Nanobody design against a plasmid stabilization protein

A methionine at the very start of the chain marks this site on a plasmid stabilization protein from candidate bacterial phyla. It leads into a short strand, beside which helices present aromatic, aliphatic and lysine side chains. All structures and binding effects described here are computed predictions, and none is an experimental finding.

Target sequence: MKVVFHKNFKKQYKKLRKKQQDKFNEQLTVFLENPFSLLLGSHPLQGRYDGCRSINVGGDLRAIYEMAEKDVAYFIAIDTHSKLYSS

Starting nanobody sequence: QLQLVESGGGLVQPGGSLRLSCEASGFTDDSYGMGWYRQAPGKQRELVAFIIDDVYRYYADSVKGRFTISRDNAKNTVYLQMNSLRPEDTAIYYCAKVSLTSSLLGGTGADYWGKGTPVTVSS

Backbone model:
Amino acid sequence: MKVVFHKNFKKQYKKLRKKQQDKFNEQLTVFLENPFSLLLGSHPLQGRYDGCRSINVGGDLRAIYEMAEKDVAYFIAIDTHSKLYSS
Amino acid sequence: QLQLVESGGGLVQPGGSLRLSCEASGFTDDSYGMGWYRQAPGKQRELVAFIIDDVYRYYADSVKGRFTISRDNAKNTVYLQMNSLRPEDTAIYYCAKVSLTSSLLGGTGADYWGKGTPVTVSS
């Protein structure tokens, strides 16, 4: 599996506190071994993020990705649940 | 032709620091993972640190808190800053382009390897 980070994801990631960044790195390590591990809380999204999946990062923080052709996971956003769905 | 060239190795006393560099040339996409592996005499090659973009960083437990991986995409260069070096860090250090479809902990998941740069930590 190949992982790619969208510029929006990187912008949001840089605003996170160090502990939040560390938690995302921990979750991505799990993701690289098994993207459907129960530790991720992975589930499909609908509506605004139709075709994407969410994984838990800790607390209310979520990372959103889509599977681009074959084995590419494209991470597009990381923010609190309320901010991801407020617009 | 794809090429990975390491530099920055050498002899250093315990507690010292070294900065390894790996220049990548001939690669058309920097979205792949880059990593540092090491191999001590008589030991298996092991993953030391791994980076994807400027977001994801992984460190082996044995180096966590002492080593820092970083990346300069403009120069296609990955760095390993090694602080608080110990005699057990003595090894040949290899830069690698790492396949993300393989286990990160597998030790042989790299698509391409450099020739290695030796690091010796000794009094």

Numbering is sequential along each chain and follows no antibody scheme. At the start, the binder's CDR1 meets the target's strand, CDR2 covers target Phe5 and the helices, and CDR3 reaches target Met1 and Leu32. Every replacement is made in the binder, and each design is compared with its parent, the best design so far.

Predicted affinity for the target after Val55Ile, Tyr56Thr and Leu100His is greatly reduced. In the parent, Val55 sits among target Phe5, Lys10, Tyr13 and Phe24, Tyr56 lies along target Asn25, Leu28, Thr29 and Leu32, and Leu100 holds target Met1. The design yields no reliable bound structure. Threonine may be too small to cover the helix, but the three effects cannot be separated.

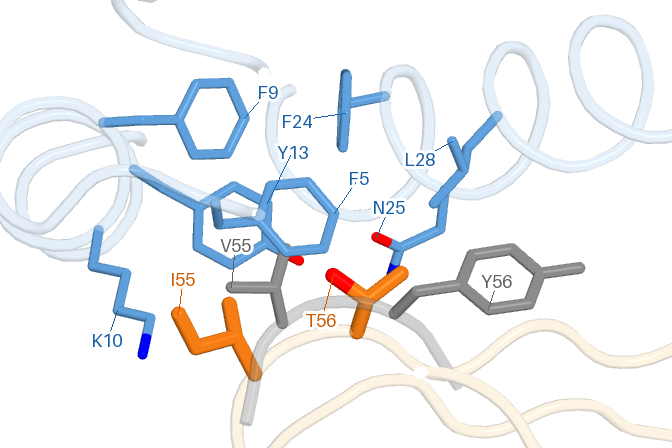
Val55Ile and Tyr56Thr, with old side chains in gray, new ones in orange and target residues, including Phe5, Tyr13 and Leu28, in blue. These views use one predicted model apiece and draw its polar contacts as dashes; a bond that most other predictions lack is treated as absent in the text.

The combination of Asp53Phe, Tyr56Leu and Arg57Ser is expected to strongly disfavor complex formation. It removes the carboxylate that pairs with target Lys10 and the hydroxyl that hydrogen-bonds to target Thr29. Either loss could matter, although this design cannot be placed on the target with confidence.

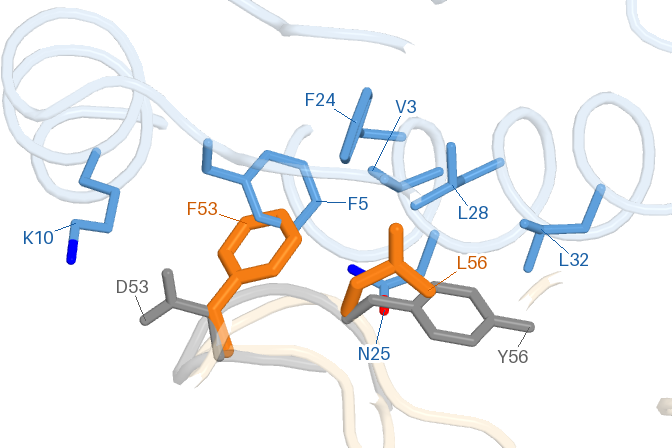
Tyr56Leu and Asp53Phe laid onto the parent's pose, near target Phe5, Lys10, Asn25 and Leu28.

The Leu100Glu replacement is predicted to be neutral with respect to affinity. Leucine rests against target Met1 and shares a backbone hydrogen bond with it, whereas glutamate only grazes it. The contacts do not explain why this costs so little, and the starting design remains the parent.

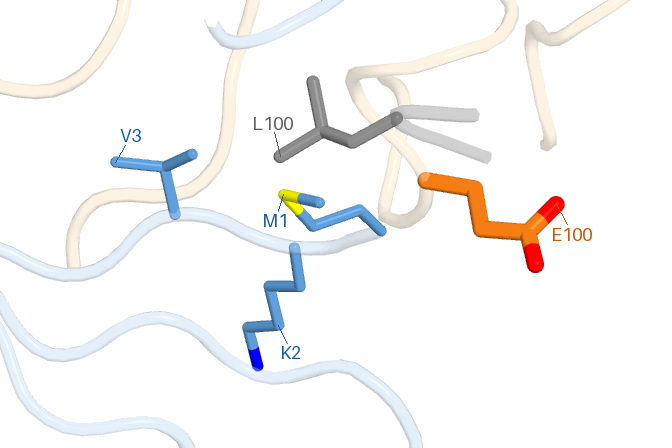
Leu100Glu beside target Met1, Lys2 and Val3.

Modelled affinity after Tyr32Ala and Arg57Asn is about unchanged. Alanine gives up the tyrosine's contact with target Lys2, which suggests that the ring is dispensable. Binder position 57 keeps its hydrogen bond to target Asn25, plausibly because that bond uses the binder's backbone. Neither replacement is kept.

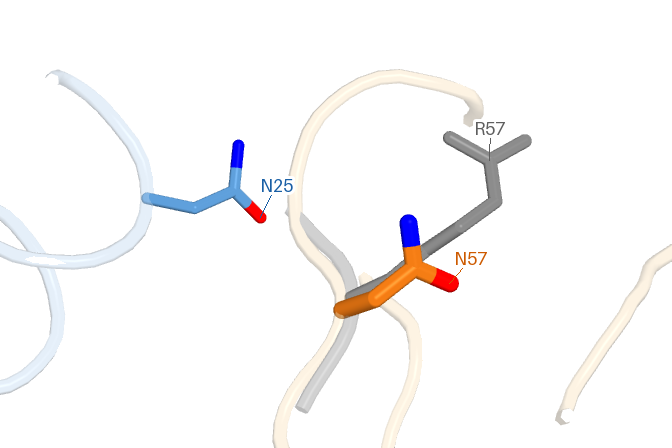
Arg57Asn beside target Asn25.

Leu100Asp is predicted to favor complex formation, and this design becomes the parent. Aspartate trades leucine's packing and backbone pairing for a side-chain hydrogen bond to the backbone of target Met1. Binder Thr101 now bonds to that backbone through both its main chain and its hydroxyl, and binder Tyr58 gains contact with target Thr29. Since glutamate brings the same charge without benefit, the shorter reach of aspartate probably matters.

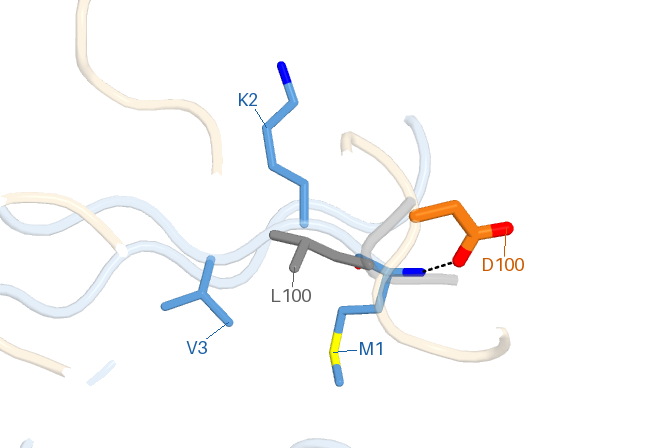
Leu100Asp beside target Met1, Lys2 and Val3.

The Tyr56Leu and Thr101Asn replacements sharply reduce predicted affinity. They remove the ring that lies along the target helix and the threonine that engages target Met1 and Leu32. No dependable structure emerges, so the loss could arise at either position.

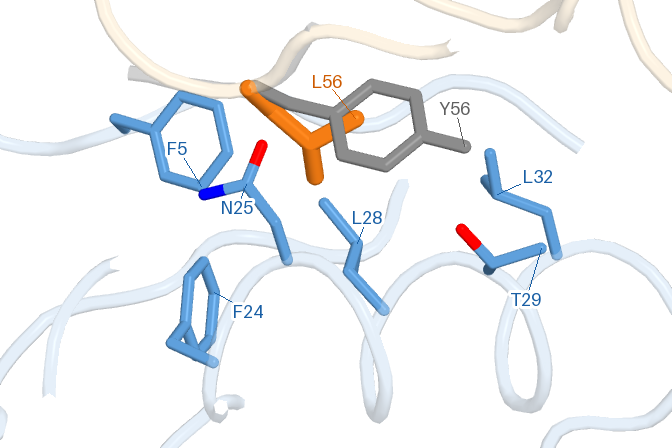
Tyr56Leu laid onto the parent's pose, near target Asn25, Leu28, Thr29 and Leu32.

Computed affinity after Tyr32Lys and Tyr56Met is much lower. Methionine reaches the same helix residues as tyrosine but loses the hydrogen bond to target Thr29. The new lysine makes no lasting contact, perhaps repelled by target Lys2. Binder Ser102 gains bonds to target Met1, while binder Ile52, Arg57 and Thr101 lose contacts with target Phe5, Asn25 and Leu32, respectively, suggesting a wider shift.

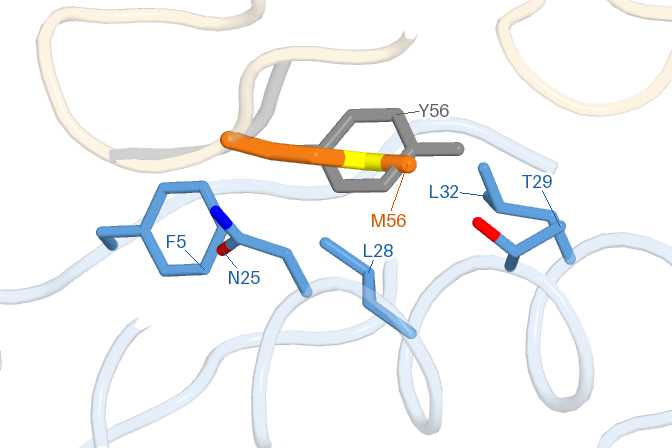
Tyr56Met against target Asn25, Leu28, Thr29 and Leu32.

Asp54Leu is expected to leave complex formation largely unaffected and is not adopted. In this parent the aspartate only brushes target Lys10 and Lys14, and leucine makes similarly slight contact with target Tyr13, so little is lost or gained.

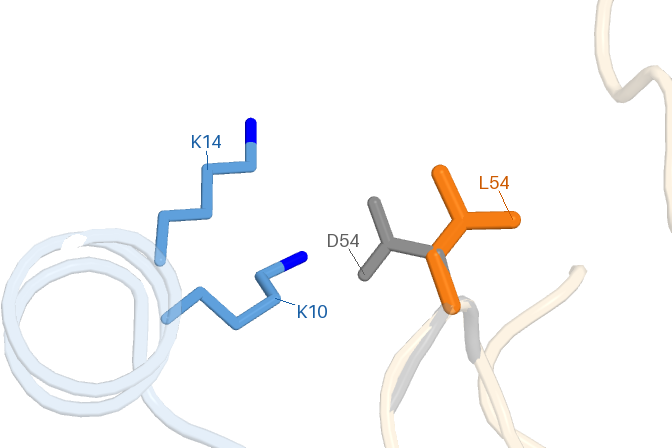
Asp54Leu near target Lys10 and Lys14.

The Ile52Tyr and Thr101Trp replacements greatly reduce modelled affinity. Tyrosine keeps the contact with target Phe5 and adds packing against target Val3 and a hydrogen bond to its backbone. Tryptophan touches target Val3 and Leu32 and retains the backbone pairing with target Met1, though the hydroxyl bond disappears. Binder Tyr56 also stops packing against target Thr29. The added contacts do not explain the decline, but two larger rings may crowd the interface.

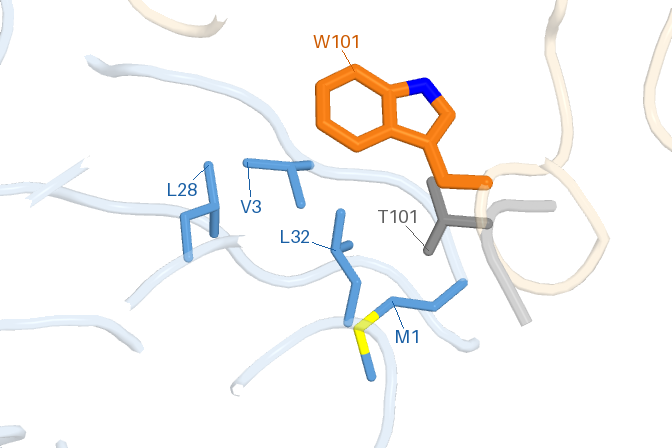
Thr101Trp among target Met1, Val3, Leu28 and Leu32.

Predicted affinity after Val55Ile is essentially unchanged, and the parent stands. Isoleucine preserves the packing with target Phe5, Lys10 and Tyr13 and the backbone bond to Tyr13, but loses contact with target Phe24 and a bond to target Asn25. This pocket appears to accept either branched side chain.

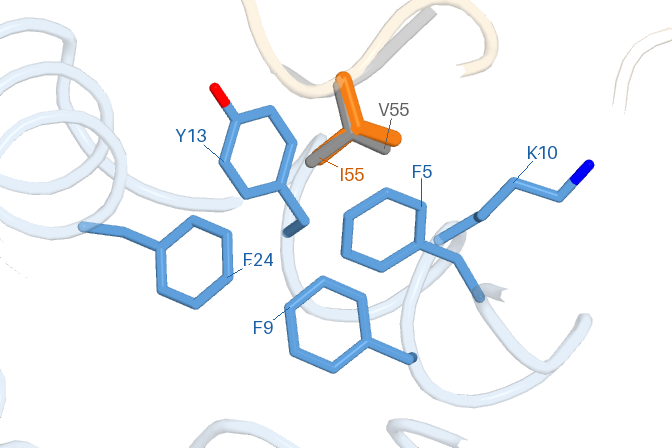
Val55Ile among target Phe5, Phe9, Lys10, Tyr13 and Phe24.

Asp54Gln is modelled as leaving complex formation about the same. Like leucine, glutamine swaps marginal contact with the target lysines for marginal contact with target Tyr13. Binder Val55 also reaches target Phe9, without evident benefit, and the aspartate stays.

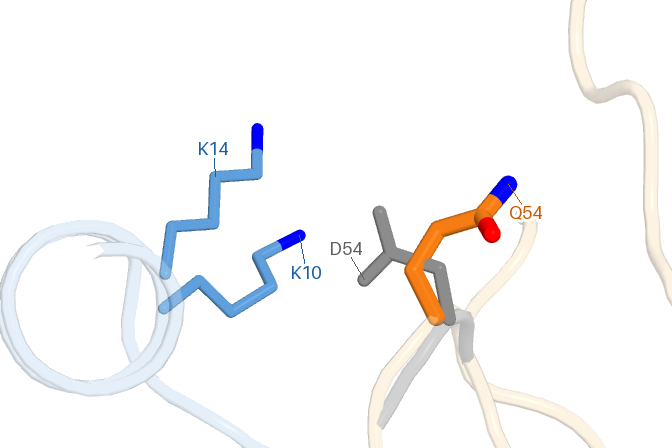
Asp54Gln near target Lys10 and Lys14.

The Thr101Phe and Leu104Phe replacements enhance predicted affinity, and both pass into the new parent. Binder Phe101 loses the hydroxyl bond but keeps the backbone pairing with target Met1, and its packing extends from target Leu32 to Lys2 and Val3. Binder Phe104 settles against target Leu32, where the parent's leucine has no stable contact. Fuller cover of this nonpolar patch is a plausible cause, though neither ring can be credited alone.

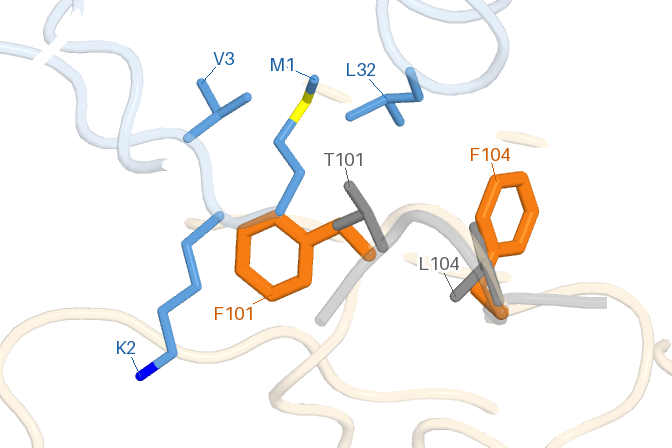
Thr101Phe and Leu104Phe around target Met1, Lys2, Val3 and Leu32.

Expected affinity after Val55Ile in this new parent is again about unchanged. The contacts with target Phe24 and Asn25 drop away as before, and binder Arg57 also loses its bond to Asn25, so these seem to contribute little. Valine is retained.

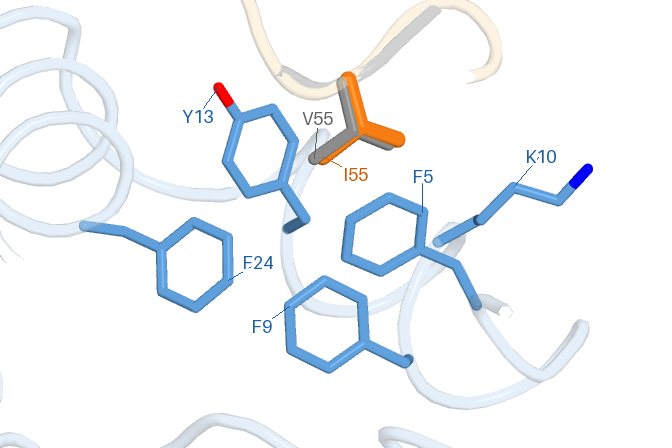
Val55Ile beside target Phe5, Lys10, Tyr13 and Phe24.

Asp53Lys is predicted to strongly disfavor complex formation. The parent's aspartate lies against target Phe5 and forms a salt bridge with target Lys10, while the lysine design has no trustworthy bound arrangement. The likely reason is that an attractive charge pair becomes a repulsive one.

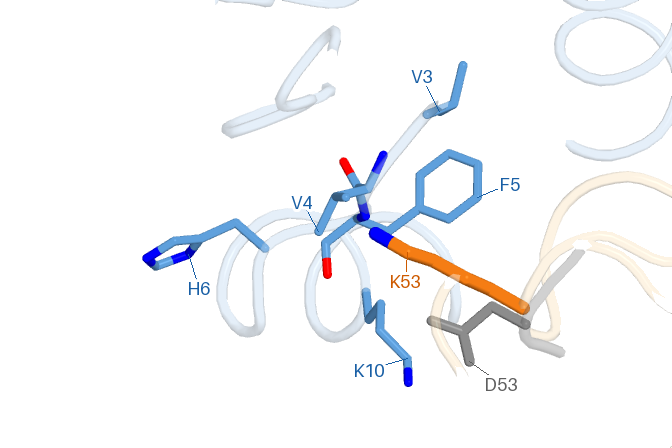
Asp53Lys laid onto the parent's pose, near target Phe5, His6 and Lys10.

The Arg57Pro and Asp100Asn replacements reduce computed affinity by a large margin. Proline loses the backbone bond to target Asn25, while asparagine keeps the bond to target Met1. Binder Asp53 and Val55 lose their packing with target Phe5 and Phe24, respectively, although binder Ser102 gains a bond to the backbone of target Leu32. Proline may distort CDR2, or the charge at position 100 may matter, and this design cannot distinguish the two.

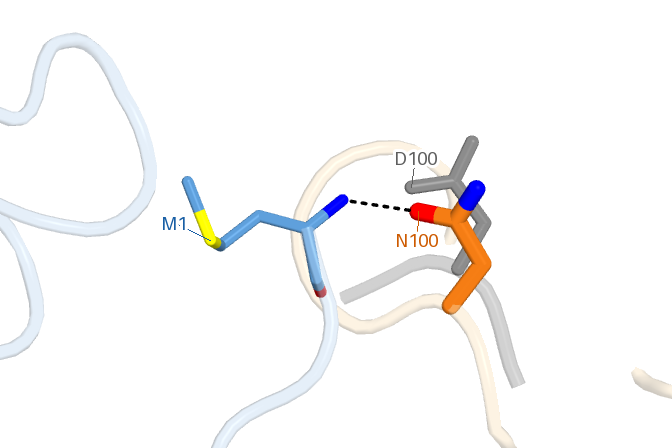
Asp100Asn beside target Met1.

Predicted affinity after Val55Ile, Arg57Thr and Ser103Arg is improved, and all three are carried forward. Isoleucine again holds target Phe5, Lys10 and Tyr13, threonine only skims target Asn25, and position 103 has no persistent contact before or after. These contacts do not explain the gain. Val55Ile alone is predicted to be neutral, which points to the other replacements or to the combination.

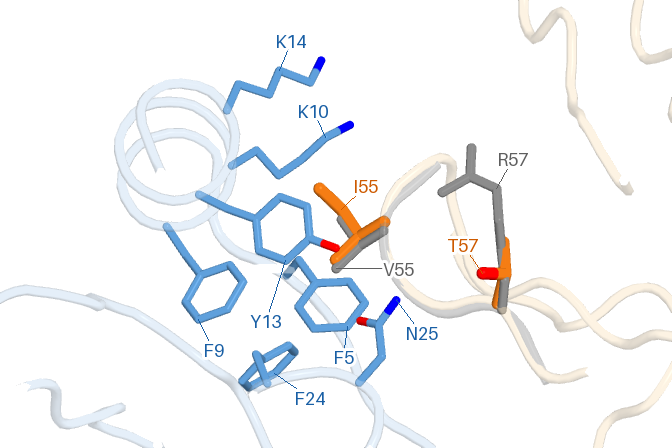
Val55Ile and Arg57Thr near target Phe5, Lys10, Tyr13 and Asn25.

Asp100Ala with Phe101Gly is expected to heavily disfavor complex formation. Alanine cannot make the side-chain bond to target Met1, and glycine gives up the packing against target Lys2, Val3 and Leu32. Binder Ser31 also loses a hydrogen bond to target Lys2, and binder Asp54 a salt bridge with target Lys10. The backbone pairing with Met1 survives, but apparently is not enough.

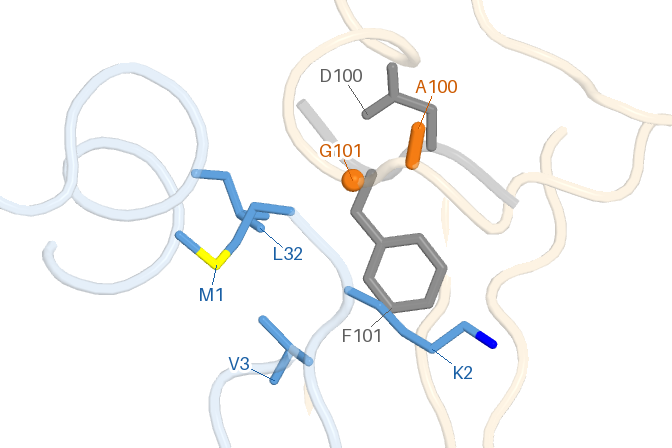
Phe101Gly and Asp100Ala beside target Met1, Lys2, Val3 and Leu32.

The Tyr56Trp replacement greatly reduces predicted affinity. Tryptophan covers the same helix residues, but hydrogen-bonds to the backbone of target Asn25 instead of to Thr29, and binder Ser31 loses its bond to target Lys2. This single replacement suggests that the helix suits tyrosine's size and hydroxyl, and that aromatic character alone is insufficient.

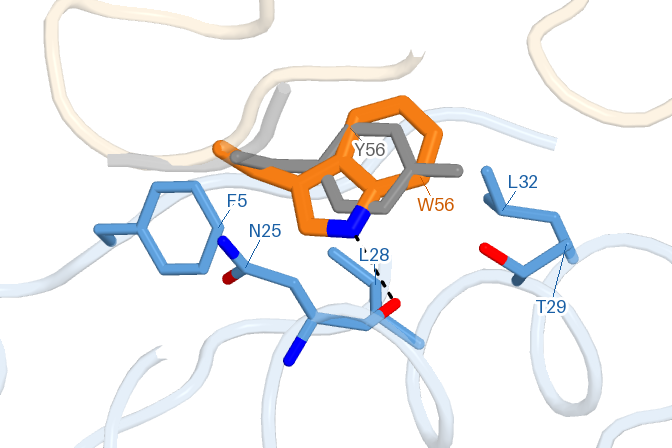
Tyr56Trp against target Asn25, Leu28, Thr29 and Leu32.

The best design overall carries Val55Ile, Arg57Thr, Leu100Asp, Thr101Phe, Ser103Arg and Leu104Phe. It is predicted to bind far better than the starting nanobody, and its interface is modelled with confidence.

Final sequence: QLQLVESGGGLVQPGGSLRLSCEASGFTDDSYGMGWYRQAPGKQRELVAFIIDDIYTYYADSVKGRFTISRDNAKNTVYLQMNSLRPEDTAIYYCAKVSDFSRFLGGTGADYWGKGTPVTVSS

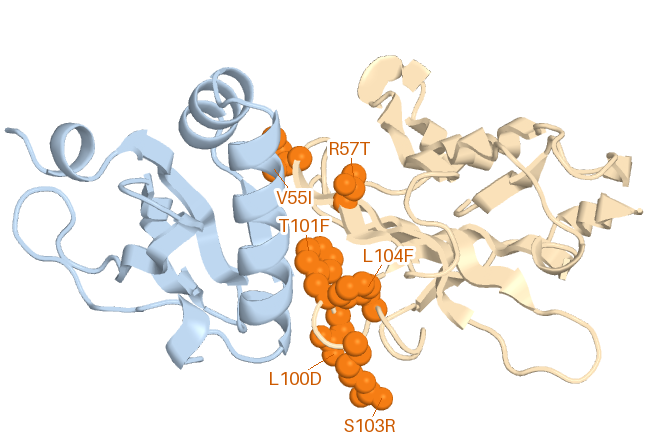
The whole final complex, with the target in pale blue, the binder in pale orange and side chains that differ from the start as orange spheres.

In CDR2, the predictions favor aspartate at binder position 53 to pair with target Lys10, valine or isoleucine at 55 against target Phe5 and Tyr13, and tyrosine at 56 to cover the helix and bond to target Thr29. Binder Asp54 forms salt bridges with target Lys10 and Lys14 in the final model, although an earlier parent tolerates leucine or glutamine there. In CDR3, they favor aspartate at 100 for the backbone of target Met1, and phenylalanines at 101 and 104, tested as a pair, over target Val3 and Leu32.

The predictions argue against a positive charge at binder position 53 and against replacing Tyr56, since every design without that tyrosine fares far worse. With less certainty about the residue responsible, they also disfavor tyrosine at 52 combined with tryptophan at 101, proline at 57 combined with asparagine at 100, and trimming positions 100 and 101 together to alanine and glycine.